# Designing a minibinder against a Streptomyces DUF317 protein

A tryptophan sits on a strand at this site of a Streptomyces DUF317 domain-containing protein, in the company of tyrosines and acidic side chains. All structures and outcomes here are computed and would need experiments to confirm them.

Target: MPSLDLPTTATAAEIITAALAERDITAEFMDEPLIGAGTNTWLDISSDQTATDVDYSRPYVSLYVYTEQTDDASVDRPIESRFDSWRVVVGDGTGRERLAFTAPAPEVDPVVEYIANWLTAPQN

Starting 66-residue binder: MDIALARVLKQIREAGESSPDVLGEILKILEFQKRSIREEEDEVIERAREYLSEEELEKVREVFEQ

This is the structural model for those sequences.
Amino acid sequence: MPSLDLPTTATAAEIITAALAERDITAEFMDEPLIGAGTNTWLDISSDQTATDVDYSRPYVSLYVYTEQTDDASVDRPIESRFDSWRVVVGDGTGRERLAFTAPAPEVDPVVEYIANWLTAPQN
Amino acid sequence: MDIALARVLKQIREAGESSPDVLGEILKILEFQKRSIREEEDEVIERAREYLSEEELEKVREVFEQ
């Protein structure tokens, strides 16, 4: 029936990747297991949207849902709690990162708007 | 939470599996990301040990001393 909507079991990555793609923004899915924390998952967005891979020596965004109760960063699961938050981390390409924006996890549109504006703003 | 660490560990694994100059690639990775993972030296060394000799690991340790 609702072929234009993602299923209710969609992961955070699927939801926000679709929303970003409507703005012609490409995000790359990343995963890496860590000892004691299972597998962390996140999305990387390059300031150079024509690149095939994110180049961390140039400005980038790393994006994930933070679950405070478990101290987890993930995008490979559905958003299940209003206490979870999107975290938008911006790296400037010199090894400095900052937590640039957060929003409650159900609020996908503000995150997409932040990233779209970040891509059109002057970069250092 | 250590997304910065996960990012670095992933890059080291990829360099170790495909690069003809693994040490050079690891040093380049760390040049740009060390500040984000400064307190994670032990984890970085253990991942790099899979691909580097002990002599080469000393070069990696030196990055964290700066």

Binder helix 1 lies across target W42, while helix 2 meets the target loop containing G95 and R96. Each round modifies the reference, the best design so far. Substitutions always belong to the binder.

## Round 1: K10R

With K10R in helix 1, the design ranks higher and becomes the reference. Arginine keeps the lysine's salt bridge and backbone hydrogen bond to target D31 and its contacts with M30 and E32. It also reaches target W42, a plausible source of the gain.

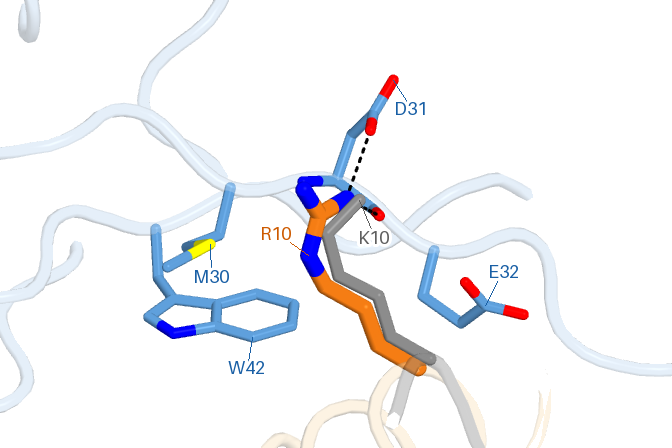
K10R beside target M30, D31, E32 and W42, with the old side chain gray, the new one orange and target residues blue. Each close-up shows one of several predicted models, with close polar atoms joined by dashes; some don't hold up in repeat predictions, and the text doesn't count them.

## Round 2: I3F and Q11R

This helix 1 pair ranks lower and is discarded. In the reference, I3 rests against target W42 and Y64, and Q11 against Y56. The variant cannot be placed reliably, so crowding by either larger side chain is only a guess.

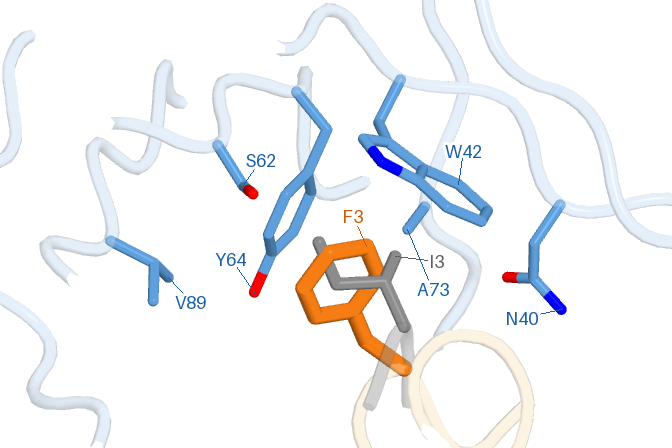
I3F among target W42, Y64 and V89.

## Round 3: L9R and R35H

Predicted affinity increases greatly with L9R in helix 1 and R35H in helix 2, and both are kept. Leucine only leaned on target E32, whereas arginine adds a salt bridge and touches I35. Histidine preserves contact with target R96 without arginine's like charge. Either could contribute.

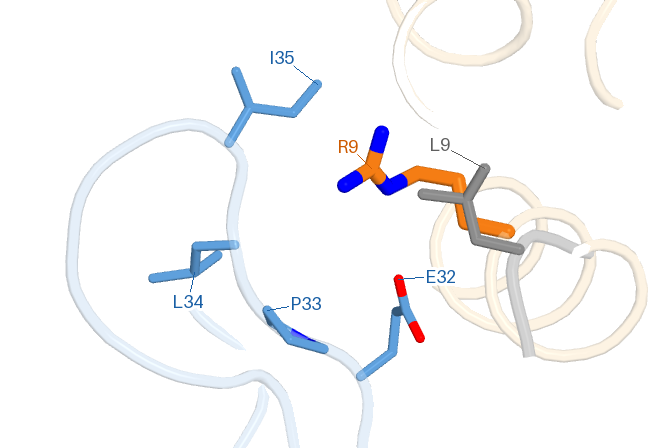
L9R near target E32 and I35.

## Round 4: H35K

H35K ranks worse, so histidine stays. Lysine loses the contact with target R96 and puts a positive charge beside it again, which suggests repulsion.

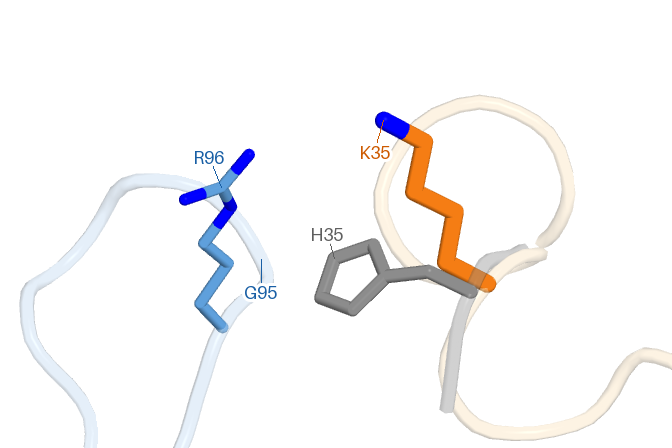
H35K beside target G95 and R96.

## Round 5: R9L and S36N

The modelled interface deteriorates with R9L and helix 2's S36N, and neither is retained. Asparagine hydrogen-bonds to the backbone of target G95, which serine only grazed. However, leucine gives up the salt bridge to target E32, and binder R13 loses its bonds to target D31.

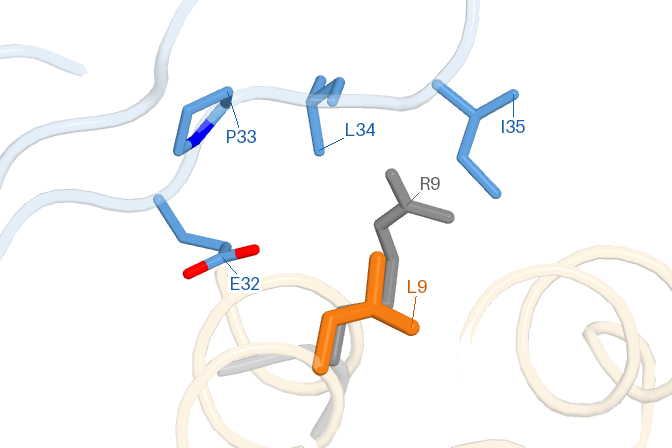
R9L near target E32 and I35.

## Round 6: A4T and R9L

Pairing A4T in helix 1 with R9L ranks far lower, leaving the reference unchanged. Threonine hydrogen-bonds to target E97, which alanine scarcely reached, but position 9 again loses its E32 salt bridge. R9L is the common suspect in these two rounds, though it is not tested alone.

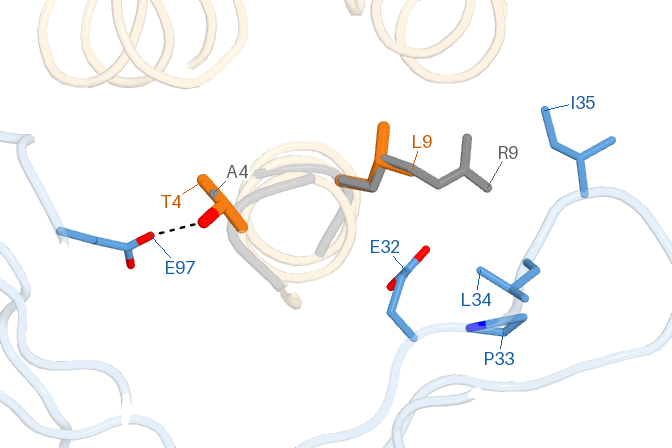
R9L and A4T with target E32, I35 and E97.

## Round 7: A4T, G16A, Q33E and S36N

Together these are predicted to be advantageous, and all enter the reference. T4 hydrogen-bonds to target E97, and N36 to the backbones of G95 and E97. A16 in helix 1 has no lasting target contact, and E33 in helix 2 brushes Y56 where glutamine brushed G95. The added hydrogen bonds are a likely, though unisolated, explanation.

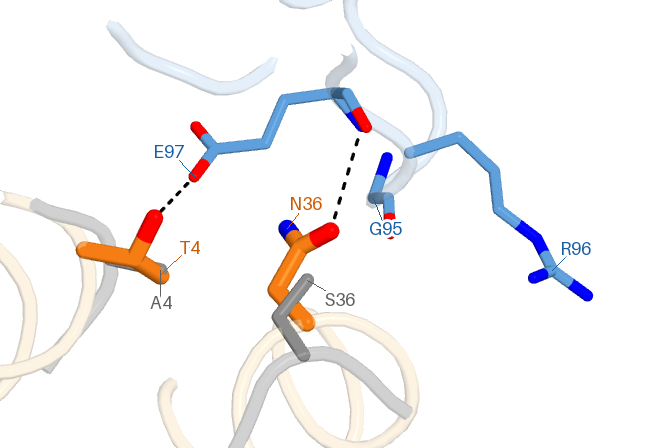
S36N and A4T beside target G95, R96 and E97.

## Round 8: T4R, A6K, R9K and R13N

This helix 1 set ranks far worse and is dropped. No dependable pose emerges. The substitutions disturb T4's bond to target E97, the R9 and R13 salt bridges to E32, and A6's seat against E32, N40 and W42. Blame cannot be apportioned.

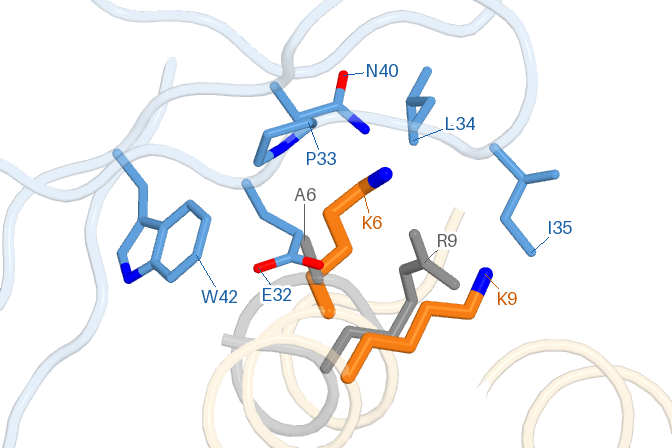
A6K and R9K near target E32, N40 and W42.

## Round 9: T4V

Predicted affinity decreases with T4V, so threonine remains. Valine is similar in size and still touches target E97, but has no hydroxyl to bond with it. That bond therefore appears useful, although binder M1 and R7 also lose contacts.

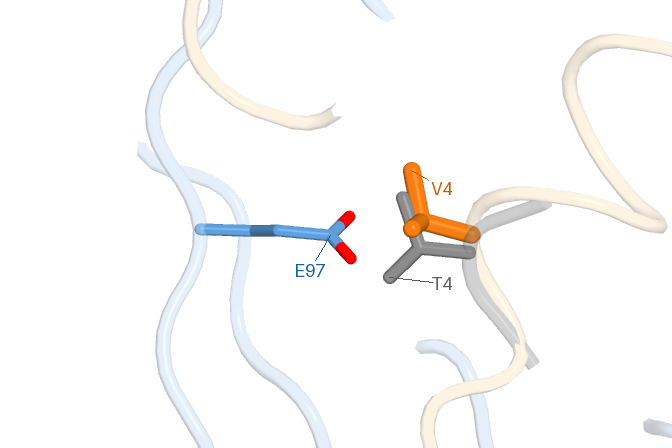
T4V beside target E97.

## Round 10: M1K and R7Y

M1K at the N-terminus, with R7Y in helix 1, is predicted to be very damaging and is set aside. In the reference, M1 touches target D71, while R7 lies against W42, Y56 and Y60, hydrogen-bonds to Y60 and salt-bridges E97. Tyrosine cannot supply that charge, but the variant's pose is too uncertain to establish a cause.

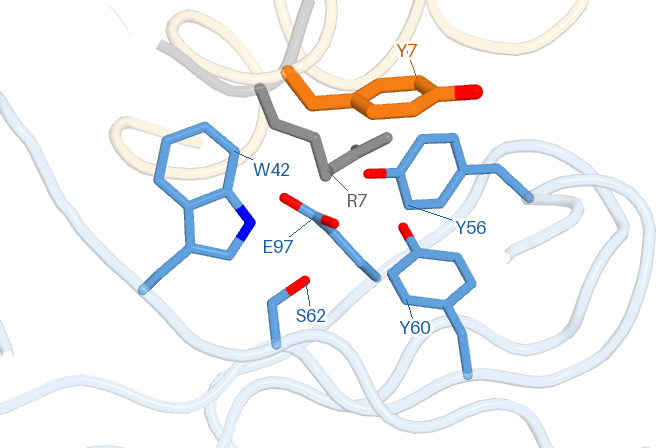
R7Y, laid onto the earlier design's pose, among target W42, Y56, Y60 and E97.

## Round 11: A6V, R13W, H35F and R47N

The design ranks much lower with these, and none is adopted. Binder R13 and helix 3's R47 both surrender salt bridges to target E32. Tryptophan touches P33 instead, and asparagine finds no steady partner. V6 and F35 keep their predecessors' neighbours. Lost charge pairing is one possible cause.

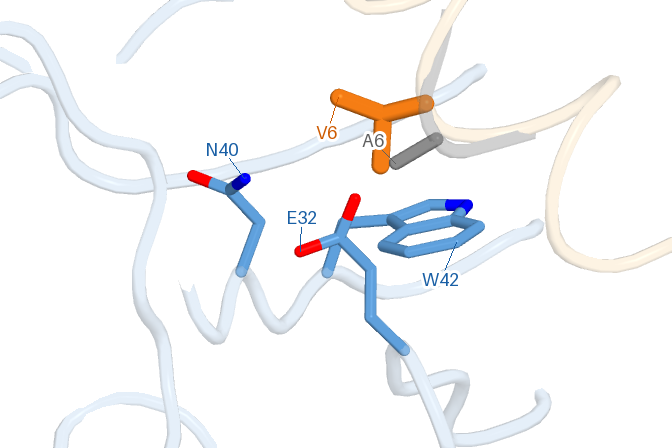
A6V against target E32, N40 and W42.

## Round 12: A6V

Alone, A6V also ranks far worse, so alanine stays. Valine touches the same target E32, N40 and W42, but binder I3 loses target N40 and binder R7 loses its packing against Y60. The branched side chain probably shifts the helix in a tight spot, and could by itself explain round 11.

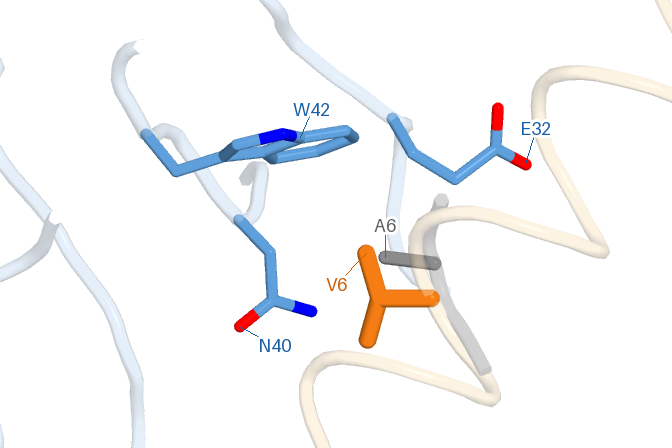
A6V with target E32, N40 and W42.

## Round 13: R9L and R10K

The modelled interface improves with these reversions, giving a new reference. K10 keeps all of arginine's partners, including target W42. L9 loses the E32 salt bridge, while binder H35 gains a hydrogen bond to target R96 and binder R47 gains one to the P33 backbone. The contacts do not clearly explain this reversal of earlier trends, and the preferences at 9 and 10 seem to depend on context.

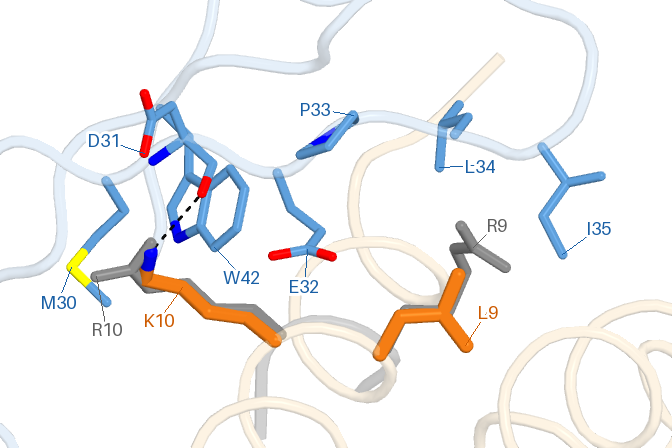
R10K and R9L near target M30, D31, E32 and W42.

## Round 14: R7N and H35K

This combination ranks far lower and is not kept. It yields no trustworthy pose. Asparagine lacks the reach and charge that R7 offers the target's aromatic residues and E97, while lysine replaces the histidine bonded to target R96. Both may hurt.

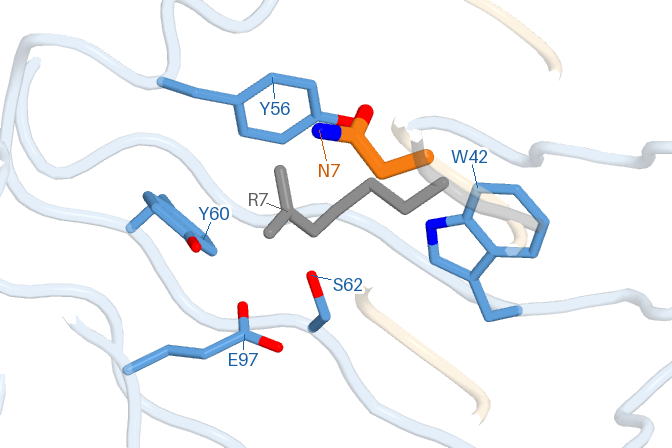
R7N, laid onto the earlier design's pose, among target W42, Y56, Y60 and E97.

## Round 15: F32L and E33Y

Predicted affinity decreases sharply with this helix 2 pair, so the reference stands. F32 spans target Y56, S57 and G93 through G95, whereas leucine only skims T94 and G95. Y33 settles against G95, where glutamate had grazed Y56. Losing the broad phenyl ring is the likelier cause, though it is not isolated.

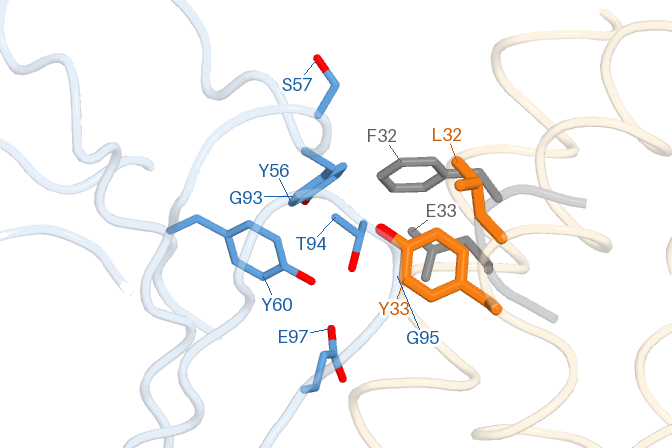
F32L and E33Y beside target Y56, S57, G93, T94 and G95.

## Round 16: T4A and H35E

Together, T4A and H35E rank far worse and are discarded. Alanine loses the hydrogen bond to target E97. Glutamate might be expected to pair with target R96, yet it forms no stable contact and forfeits histidine's hydrogen bond.

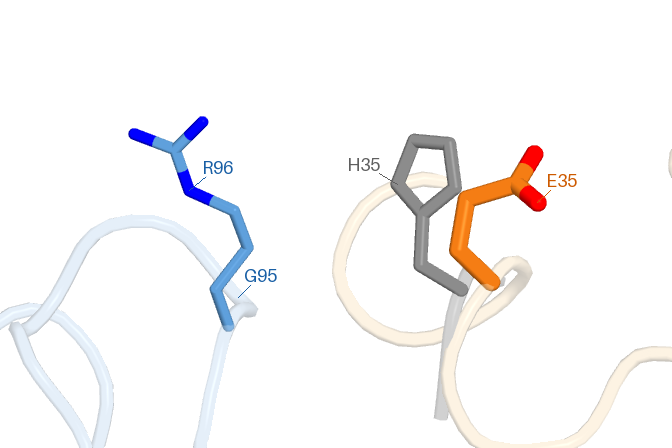
H35E near target G95 and R96.

## The resulting design

The best design comes from round 13. It ranks far higher than the start, has a confidently predicted interface, and carries A4T, G16A, Q33E, R35H and S36N.

Final sequence: MDITLARVLKQIREAAESSPDVLGEILKILEFEKHNIREEEDEVIERAREYLSEEELEKVREVFEQ

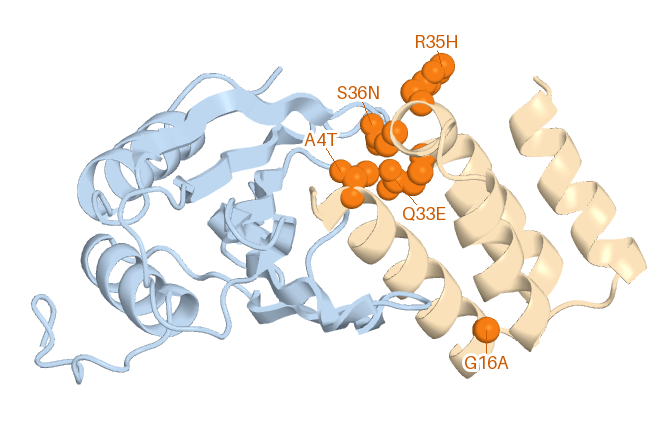
The final complex, with the target pale blue, the binder pale orange and side chains differing from the start as orange spheres.

## What this target wants

Around target W42, the predictions favor a small alanine at binder position 6, flanked by I3 and R7, with the arginine reaching both the tyrosines and E97. A hydroxyl at position 4 also suits E97. Target D31 and E32 are met by positive side chains at binder positions 10, 13 and 47. Leucine or arginine at 9, and lysine or arginine at 10, are best evaluated together.

Along target G93 to E97, the favored arrangement is a broad aromatic ring at binder position 32, histidine at 35 and a backbone-bonding asparagine at 36.

Single substitutions argue against valine at 4 or 6 and lysine at 35. The evidence against replacing I3, R7, R13, F32 or R47, or putting glutamate at 35, is less direct because it comes from combined changes.